The target is adenylate kinase from Rhodobacterales.

Target sequence: MRHETWSKKRSGCRIHIFGASGSGTSTLGRALAGALASQHFDSDDFYWMPTDPPFCERRPEAERLALMQAVFVPRSDWVLSGSLERWGLPLAPRVTVGIHLSLEPEIRRARLERREALRCACGRGWGQPFCQRCTAFLCWADRYEAGDRPGRNLQVDGDWARALACPVLLLDSSWPVTELVGTVLDRLDQMTALA

Starting minibinder sequence: SKKEEKEINLEMYQKVGAEILKALQDPNANLDDLRKMLIELIKKFDTENAKELIEIVKDPKIKVLDQLADAVFAFYIKERKKQ

Predicted starting complex, target first:
């Protein structure tokens, strides 16, 4: 049944992909949006002010929601990647499918380390000790499961999943992205057939 | 010695990691070709960690380059934490 046109059969798909930093939510988001002829949005673009360097100044919470509403939320189709913590609760009724990406902590750490090795402003390459800023980020990211701080953690993402009134898929991000996309598309077809 | 073996293993991880990162950026990279090259590279180090890493690289459950990278870098992180 994958020969039918996607735009007509899957209209009204508003997908939110969430999970730990390093779990691949944006990678899946871009691939899934492409497969659905939809548009991908990253929650970081709403969470942070657009500074140079990036990721230095948080946008006030009310402004995050207003901007998301102005840019994409009223559209019938979209793919959003990135956890919304509690500030995003007003968005929950708009989501038609949640995707919680899981990834074994050691694999998640490994993905974060290779990403930081390629993009760290301090100029460090693979195999060199990370600078204090990168080390602090990596240590922060490792605490996702512990839930010992407010903000982005496993418990908060779990609360988000329970607040959604739609199906929530739990997917293992260690699988190839093409298989993850295929799994999601199959589940969307099943949901459409039942409607 | 144990100090010498740690230095040998560090060199191995640096070289293996560099090859994987290069392959991840190459749209023409082939998983089976990378496996063969990595096994020959790792064999030169002749340590217990090298023997374990060869078995990870050979794992037939690895189907794509990103999975090979995940397995190798996760192994490195586990071994680094033991120190």
């Amino acid at each position: 049944m994958r020969h039918e046109t996607w735009s007509k059969k899957r209209s009204g798909c508003r997908i939110h992909i969430f999970g730990a930093s390093g779990s691949g939510t944006s990678t899946l988001g871009r691939a899934l949006a492409g497969a659905l002829a939809s548009q991908h949005f990253d929650s970081d673009d709403f969470y942070w002010m657009p500074t140079d360097p990036p990721f230095c100044e948080r946008r006030p919470e009310a402004e995050r929601l207003a901007l998301m509403q102005a840019v994409f939320v009223p559209r019938s189709d979209w793919v959003l990647s990135g956890s919304l913590e509690r500030w995003g609760l007003p968005l929950a009724p708009r989501v038609t499918v949640g995707i919680h990406l899981s990834l074994e902590p050691e694999i998640r750490r490994a993905r974060l380390e290779r990403r930081e090795a390629l993009r760290c402003a301090c100029g460090r390459g693979w195999g060199q000790p990370f600078c204090q800023r990168c080390t602090a980020f990596l240590c922060w990211a490792d605490r996702y499961e512990a839930g010992d701080r407010p903000g982005r953690n496993l418990q908060v993402d779990g609360d988000w999943a329970r607040a959604l009134a739609c199906p929530v898929l739990l997917l293992d991000s260690s699988w190839p992205v093409t298989e993850l996309v295929g799994t999601v598309l199959d589940r969307l077809d099943q949901m459409t057939a039942l409607a | 010695s144990k100090k010498e073996e740690k230095e040998i293993n560090l060199e191995m991880y640096q070289k293996v990691g560099a090859e994987i990162l290069k392959a991840l950026q190459d749209p023409n990279a082939n998983l089976d070709d990378l496996r063969k090259m990595l096994i020959e590279l790792i064999k030169k180090f002749d340590t217990e960690n090298a023997k374990e890493l060869i078995e990870i690289v050979k794992d037939p459950k690895i189907k794509v380059l990103d999975q090979l990278a995940d397995a190798v870098f996760a192994f490195y992180i586990k071994e680094r934490k033991k120190q």

All structures and outcomes here are computed, not measured, with each effect judged by comparing predicted interfaces.

Q: What happens when the binder takes glutamine 25 to alanine in helix 1, with alanine 69 to serine and phenylalanine 73 to isoleucine in helix 4?

A: Predicted binding is far weaker, with no reliable pose, so the starting design remains the current lead. Phe73 rested against the target's Arg114 and Trp126, while the other two only grazed the target. Losing the ring may matter most, though the edits are not separated.

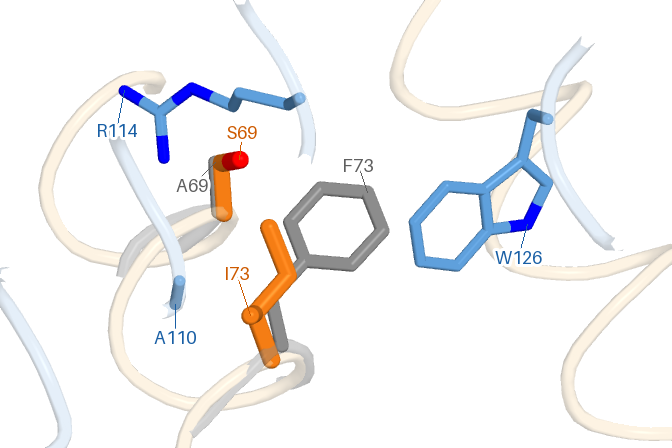
Phenylalanine 73 to isoleucine and alanine 69 to serine, overlaid on the earlier pose near target Ala110, Arg114 and Trp126, with old side chains gray, new ones orange and target residues blue. These views use one predicted model apiece and draw its polar contacts as dashes; the text counts only contacts that most of the models share.

Q: What does glycine 17 to alanine do in helix 1?

A: Predicted affinity increases, making this the current lead. Gly17 hardly reached the target's Trp126, whereas Ala17 packs against it. The binder's Tyr13 joins it there, although Leu21 loses its packing. The methyl group probably fills a small gap, and alanine also suits helices better.

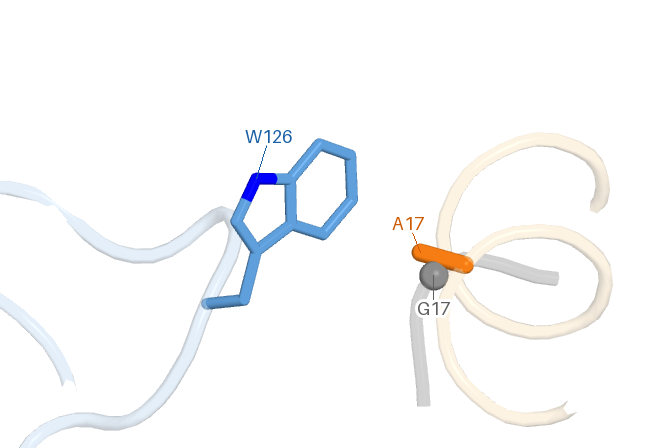
Glycine 17 to alanine beside target Trp126.

Q: How about aspartate 66 to glutamate with tyrosine 76 to methionine, both in helix 4?

A: The modelled interaction gets stronger, and both edits are kept. Asp66 had no lasting contact, but the longer Glu66 forms salt bridges with the target's Arg111 and Arg114. Met76 lies against target Trp126 as tyrosine did, and the binder's Gln14 gains a hydrogen bond to that tryptophan's backbone. Either edit could be responsible.

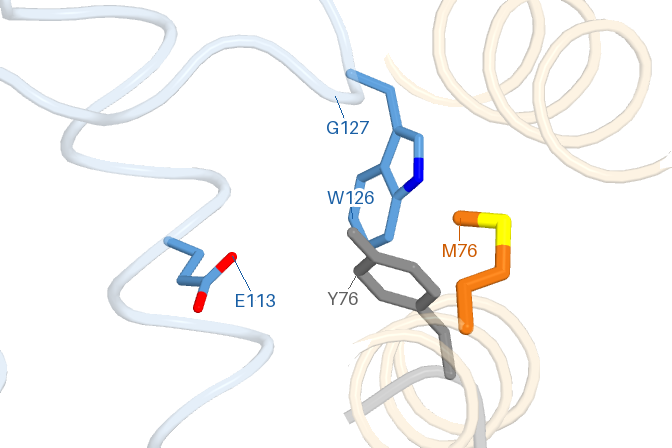
Tyrosine 76 to methionine near target Glu113, Trp126 and Gly127.

Q: What comes of alanine 74 to valine, in helix 4?

A: This is expected to reduce affinity sharply, and it is dropped. Ala74 only brushed the target's Glu106 and Ala110, and the valine design has no dependable pose. Those light contacts do not explain so large a loss.

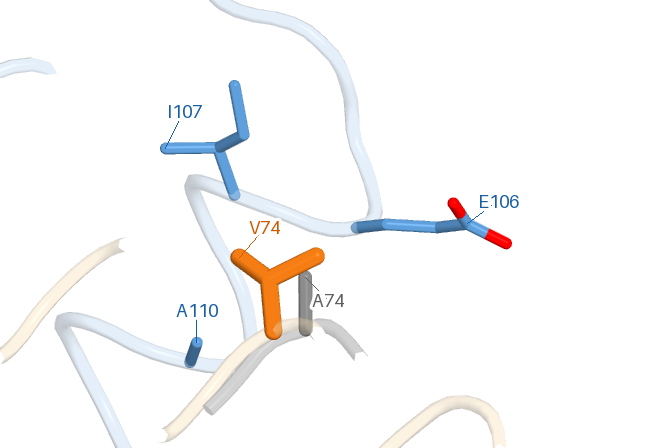
Alanine 74 to valine near target Glu106, Ile107 and Ala110.

Q: And lysine 3 to glutamate with leucine 10 to glutamine, in helix 1?

A: Predicted affinity decreases, so the current lead stands. Position 3 makes no steady contact either way, and both residues at position 10 merely skim the target's Trp126 and Gly127. The binder's Ala17 stops packing on Trp126, suggesting an indirect effect.

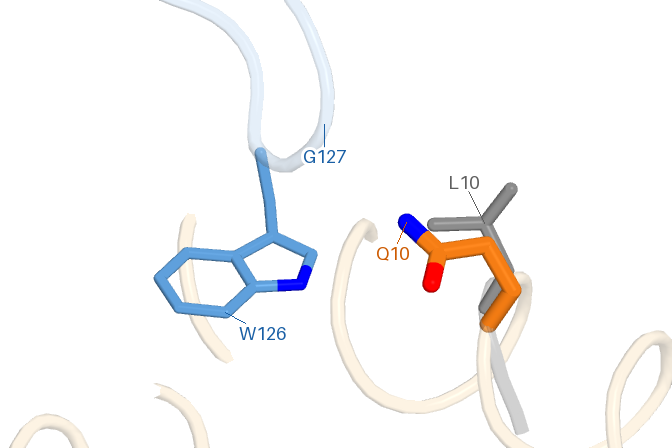
Leucine 10 to glutamine near target Trp126 and Gly127.

Q: How does the binder fare with alanine 74 to lysine and isoleucine 77 to lysine, in helix 4?

A: The modelled interaction gets much weaker, no pose is trustworthy, and neither edit is kept. Ile77 lay against the target's Arg109, Ala110, Glu113 and Trp126. Two long, charged side chains may fit this patch poorly, despite the nearby glutamates.

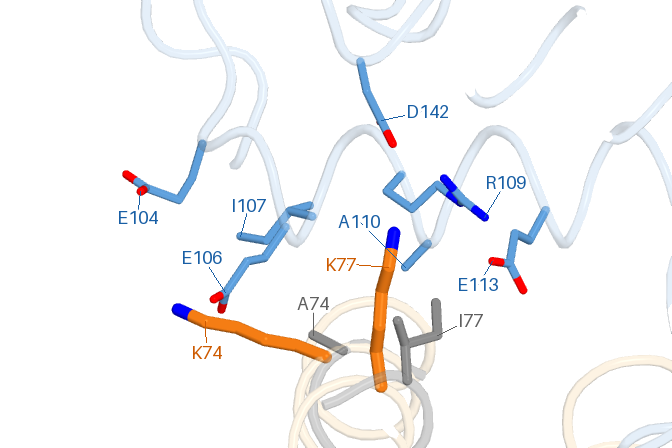
Isoleucine 77 to lysine and alanine 74 to lysine, overlaid on the earlier pose near target Glu106, Arg109, Ala110 and Glu113.

Q: What if helix 4 takes glutamate 66 to phenylalanine, glutamine 67 to leucine and arginine 80 to tryptophan?

A: Predicted affinity decreases steeply, no pose is reliable, and the design is set aside. Glu66 paired with the target's Arg111 and Arg114, Gln67 hydrogen-bonded to its Ser174 backbone, and Arg80 paired with its Glu113. The hydrophobic replacements cannot reproduce these bonds, which plausibly explains their combined cost.

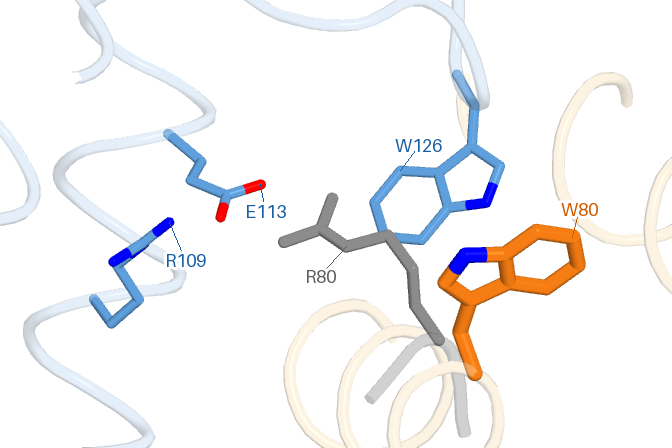
Arginine 80 to tryptophan, overlaid on the earlier pose near target Arg109, Glu113 and Trp126.

Q: What follows from aspartate 70 to glycine with isoleucine 77 to lysine, in helix 4?

A: Predicted binding is much weaker, with no settled pose, and the current lead holds. Asp70 packed against the target's Ile107 and formed salt bridges with its Arg111 and Arg114. Glycine offers neither and can loosen a helix, but Lys77 may share the blame.

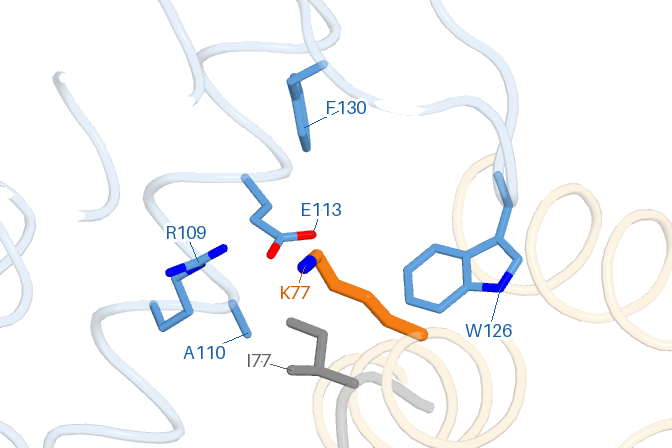
Isoleucine 77 to lysine, overlaid on the earlier pose near target Arg109, Ala110, Glu113 and Trp126.

Q: What about phenylalanine 73 to tyrosine and isoleucine 77 to asparagine, in the same helix?

A: Predicted affinity is essentially unchanged, and the edits are not adopted. Tyr73 keeps the ring contacts with the target's Arg114 and Trp126 and adds its Ala110. Asn77 trades isoleucine's packing for a hydrogen bond to that tryptophan. Gains and losses seem to balance.

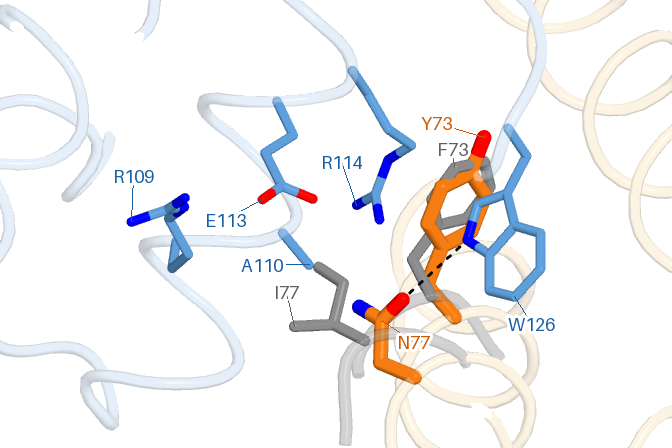
Isoleucine 77 to asparagine and phenylalanine 73 to tyrosine near target Ala110, Arg114 and Trp126.

Q: Take glutamine 25 to proline in helix 1, with glutamine 67 to aspartate and phenylalanine 73 to isoleucine in helix 4. What results?

A: The modelled interaction gets far weaker, without a credible pose, and all three are discarded. Gln25 packed against the target's Leu118, and proline could distort the helix there. Aspartate cannot donate Gln67's hydrogen bond to the backbone of target Ser174, and position 73 again loses its ring.

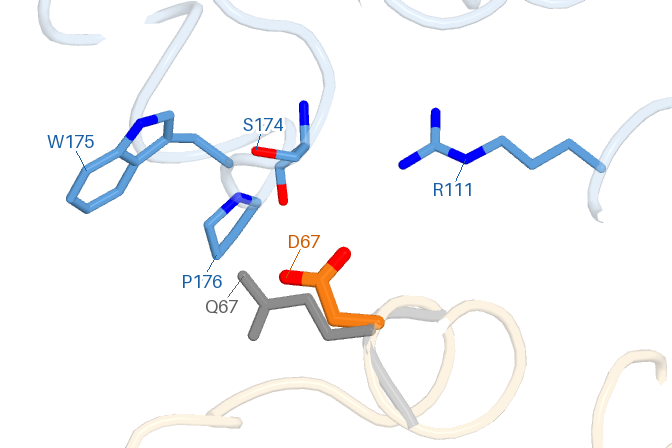
Glutamine 67 to aspartate, overlaid on the earlier pose near target Arg111, Ser174, Trp175 and Pro176.

Q: What is the effect of glutamine 14 to tyrosine and glutamine 25 to proline in helix 1, plus alanine 69 to isoleucine in helix 4?

A: Together they are expected to reduce affinity greatly, and the current lead stays. Gln14 hydrogen-bonded to the target's Trp126 backbone, and Ala69 sat against its Arg114. Larger residues might crowd these spots, or proline might disrupt the helix, but there is no reliable pose to tell which.

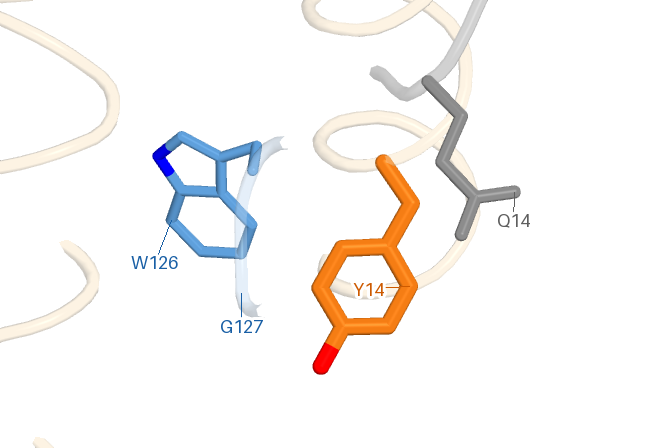
Glutamine 14 to tyrosine near target Trp126 and Gly127.

Q: Suppose glutamine 14 to tyrosine and glutamine 25 to proline come with alanine 74 to lysine instead?

A: Predicted binding is again far weaker, the pose is uncertain, and nothing is carried forward. The glutamines that met the target's Trp126 and Leu118 are gone, and a long lysine replaces the alanine beside its Glu106. Every design with Pro25 has fared badly, but none tests it alone.

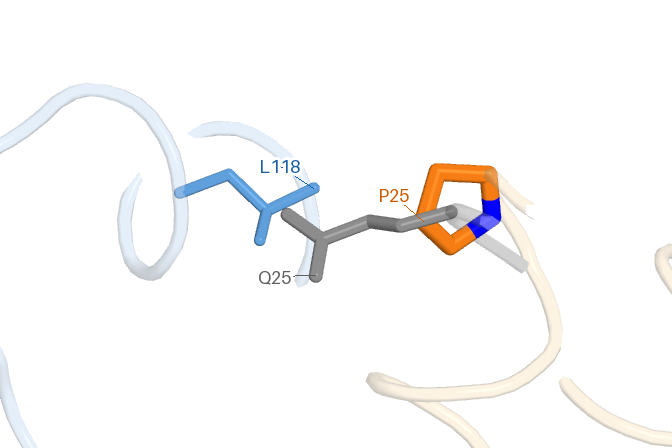
Glutamine 25 to proline, overlaid on the earlier pose beside target Leu118.

Q: How do leucine 21 to phenylalanine in helix 1 and alanine 74 to serine in helix 4 turn out?

A: Predicted affinity decreases, so both are dropped. Phe21 extends leucine's contact with the target's Arg114 to its Ala117 and Leu118, while Ser74 stays in only light contact. However, the binder's Ala17 comes off target Trp126, perhaps because the larger ring shifts helix 1.

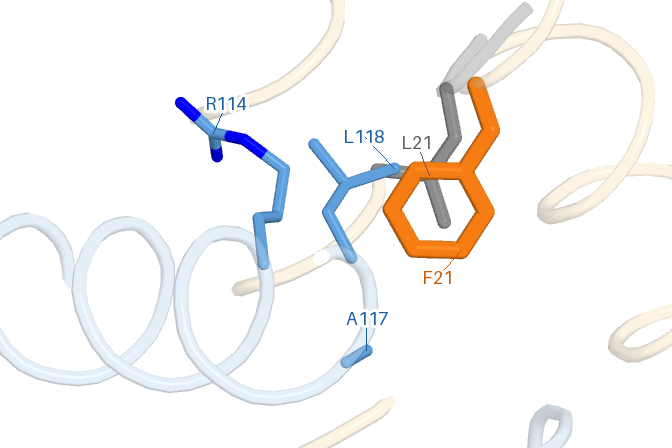
Leucine 21 to phenylalanine near target Arg114, Ala117 and Leu118.

Q: What happens with leucine 10 to glutamine, alanine 74 to valine and, in the loop before helix 4, valine 64 to threonine?

A: This combination is expected to enhance affinity and becomes the current lead. Val74 packs against the target's Glu106 and Ile107, and the binder's Lys78 gains a salt bridge to that glutamate. Thr64 rests on target Pro176 as valine did. Gln10 has no steady contact, and the binder's Tyr13 and Gln14 let go of target Trp126. Valine 74 alone greatly weakened predicted binding, so its effect apparently depends on the accompanying edits, for reasons the contacts leave unclear.

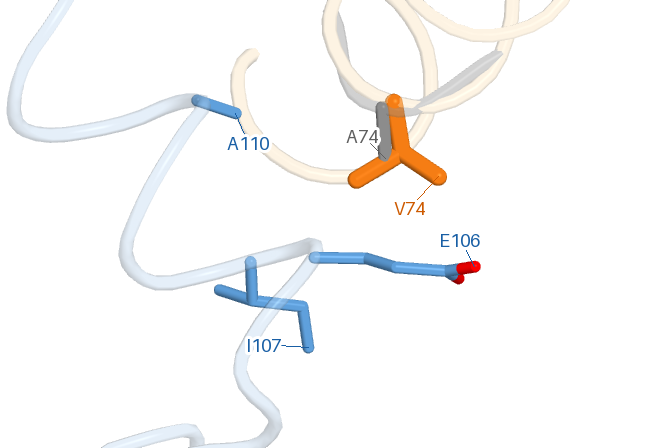
Alanine 74 to valine near target Glu106, Ile107 and Ala110.

Q: What does aspartate 70 to threonine do by itself?

A: Predicted affinity decreases sharply, no pose is dependable, and Asp70 stays. Neutral threonine cannot replace its salt bridges to the target's Arg111 and Arg114. Together with the Gly70 design, this suggests that negative charge matters here.

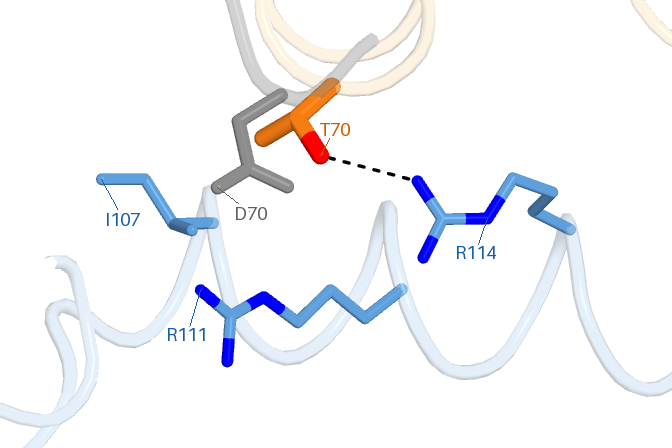
Aspartate 70 to threonine near target Ile107, Arg111 and Arg114.

Q: And phenylalanine 73 to isoleucine on its own?

A: The modelled interaction gets much weaker, so Phe73 is retained. Ile73 still reaches the target's Arg114 and Trp126 and adds its Ala110, but the binder's Ala69 loses a backbone hydrogen bond to that arginine. A flat aromatic ring probably fits against arginine and tryptophan better than a branched side chain does.

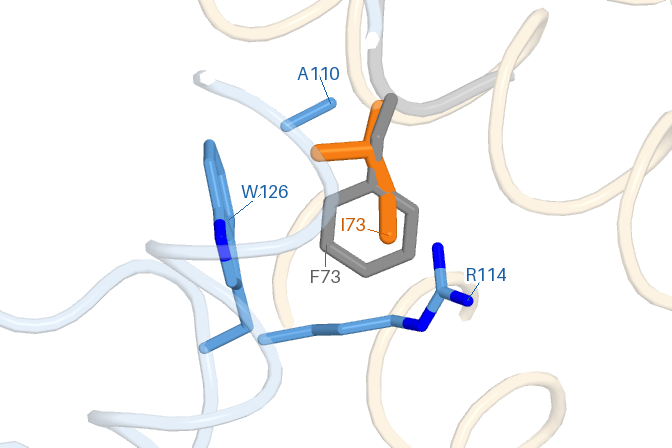
Phenylalanine 73 to isoleucine near target Ala110, Arg114 and Trp126.

Q: What about glutamine 25 to arginine, glutamate 66 to serine and phenylalanine 73 to tryptophan?

A: Predicted binding stays about the same, as does the current lead. Arg25 still packs against the target's Leu118, and Trp73 keeps a ring against its Arg114 and Trp126. Ser66 gives up both salt bridges, so they are either dispensable or offset by the other edits.

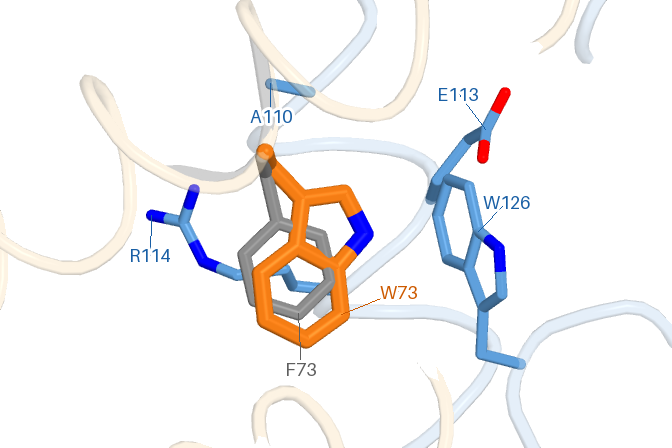
Phenylalanine 73 to tryptophan near target Ala110, Glu113, Arg114 and Trp126.

The best design overall carries Gln10, Ala17, Thr64, Glu66, Val74 and Met76. Its predicted binding is far stronger than the starting design's, and its interface is modelled with confidence.

Final sequence: SKKEEKEINQEMYQKVAAEILKALQDPNANLDDLRKMLIELIKKFDTENAKELIEIVKDPKIKTLEQLADAVFVFMIKERKKQ

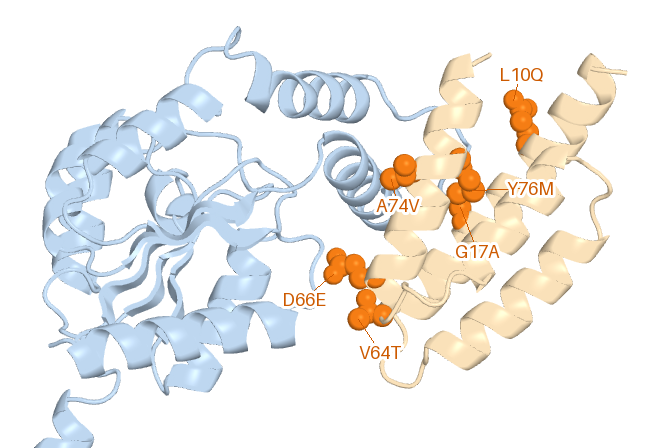
The final complex, with the target pale blue, the binder pale orange and side chains that differ from the start as orange spheres.

The predictions favor an interface carried by the binder's helix 4. They point to aspartate at position 70, facing the target's Arg111 and Arg114, and an aromatic ring at 73, against its Arg114 and Trp126. Binder Ala17 and Met76 also pack against that tryptophan, while Glu66 adds salt bridges but seems more replaceable.

Around this core, the favored design sets Leu21 and Gln25 against target Leu118, Thr64 and Gln67 against target Pro176, and Ile77 against target Ala110 and Glu113. Binder Lys78 and Arg80 pair with the target's Glu106 and Glu113, respectively. Valine at 74 is favored only alongside Gln10 and Thr64.

The predictions argue most clearly against removing the charge at 70 or the ring at 73. Proline at 25, tyrosine at 14, lysine at 74 or 77, and hydrophobic replacements at 66, 67 and 80 also look unfavorable, though these were tried only in combinations.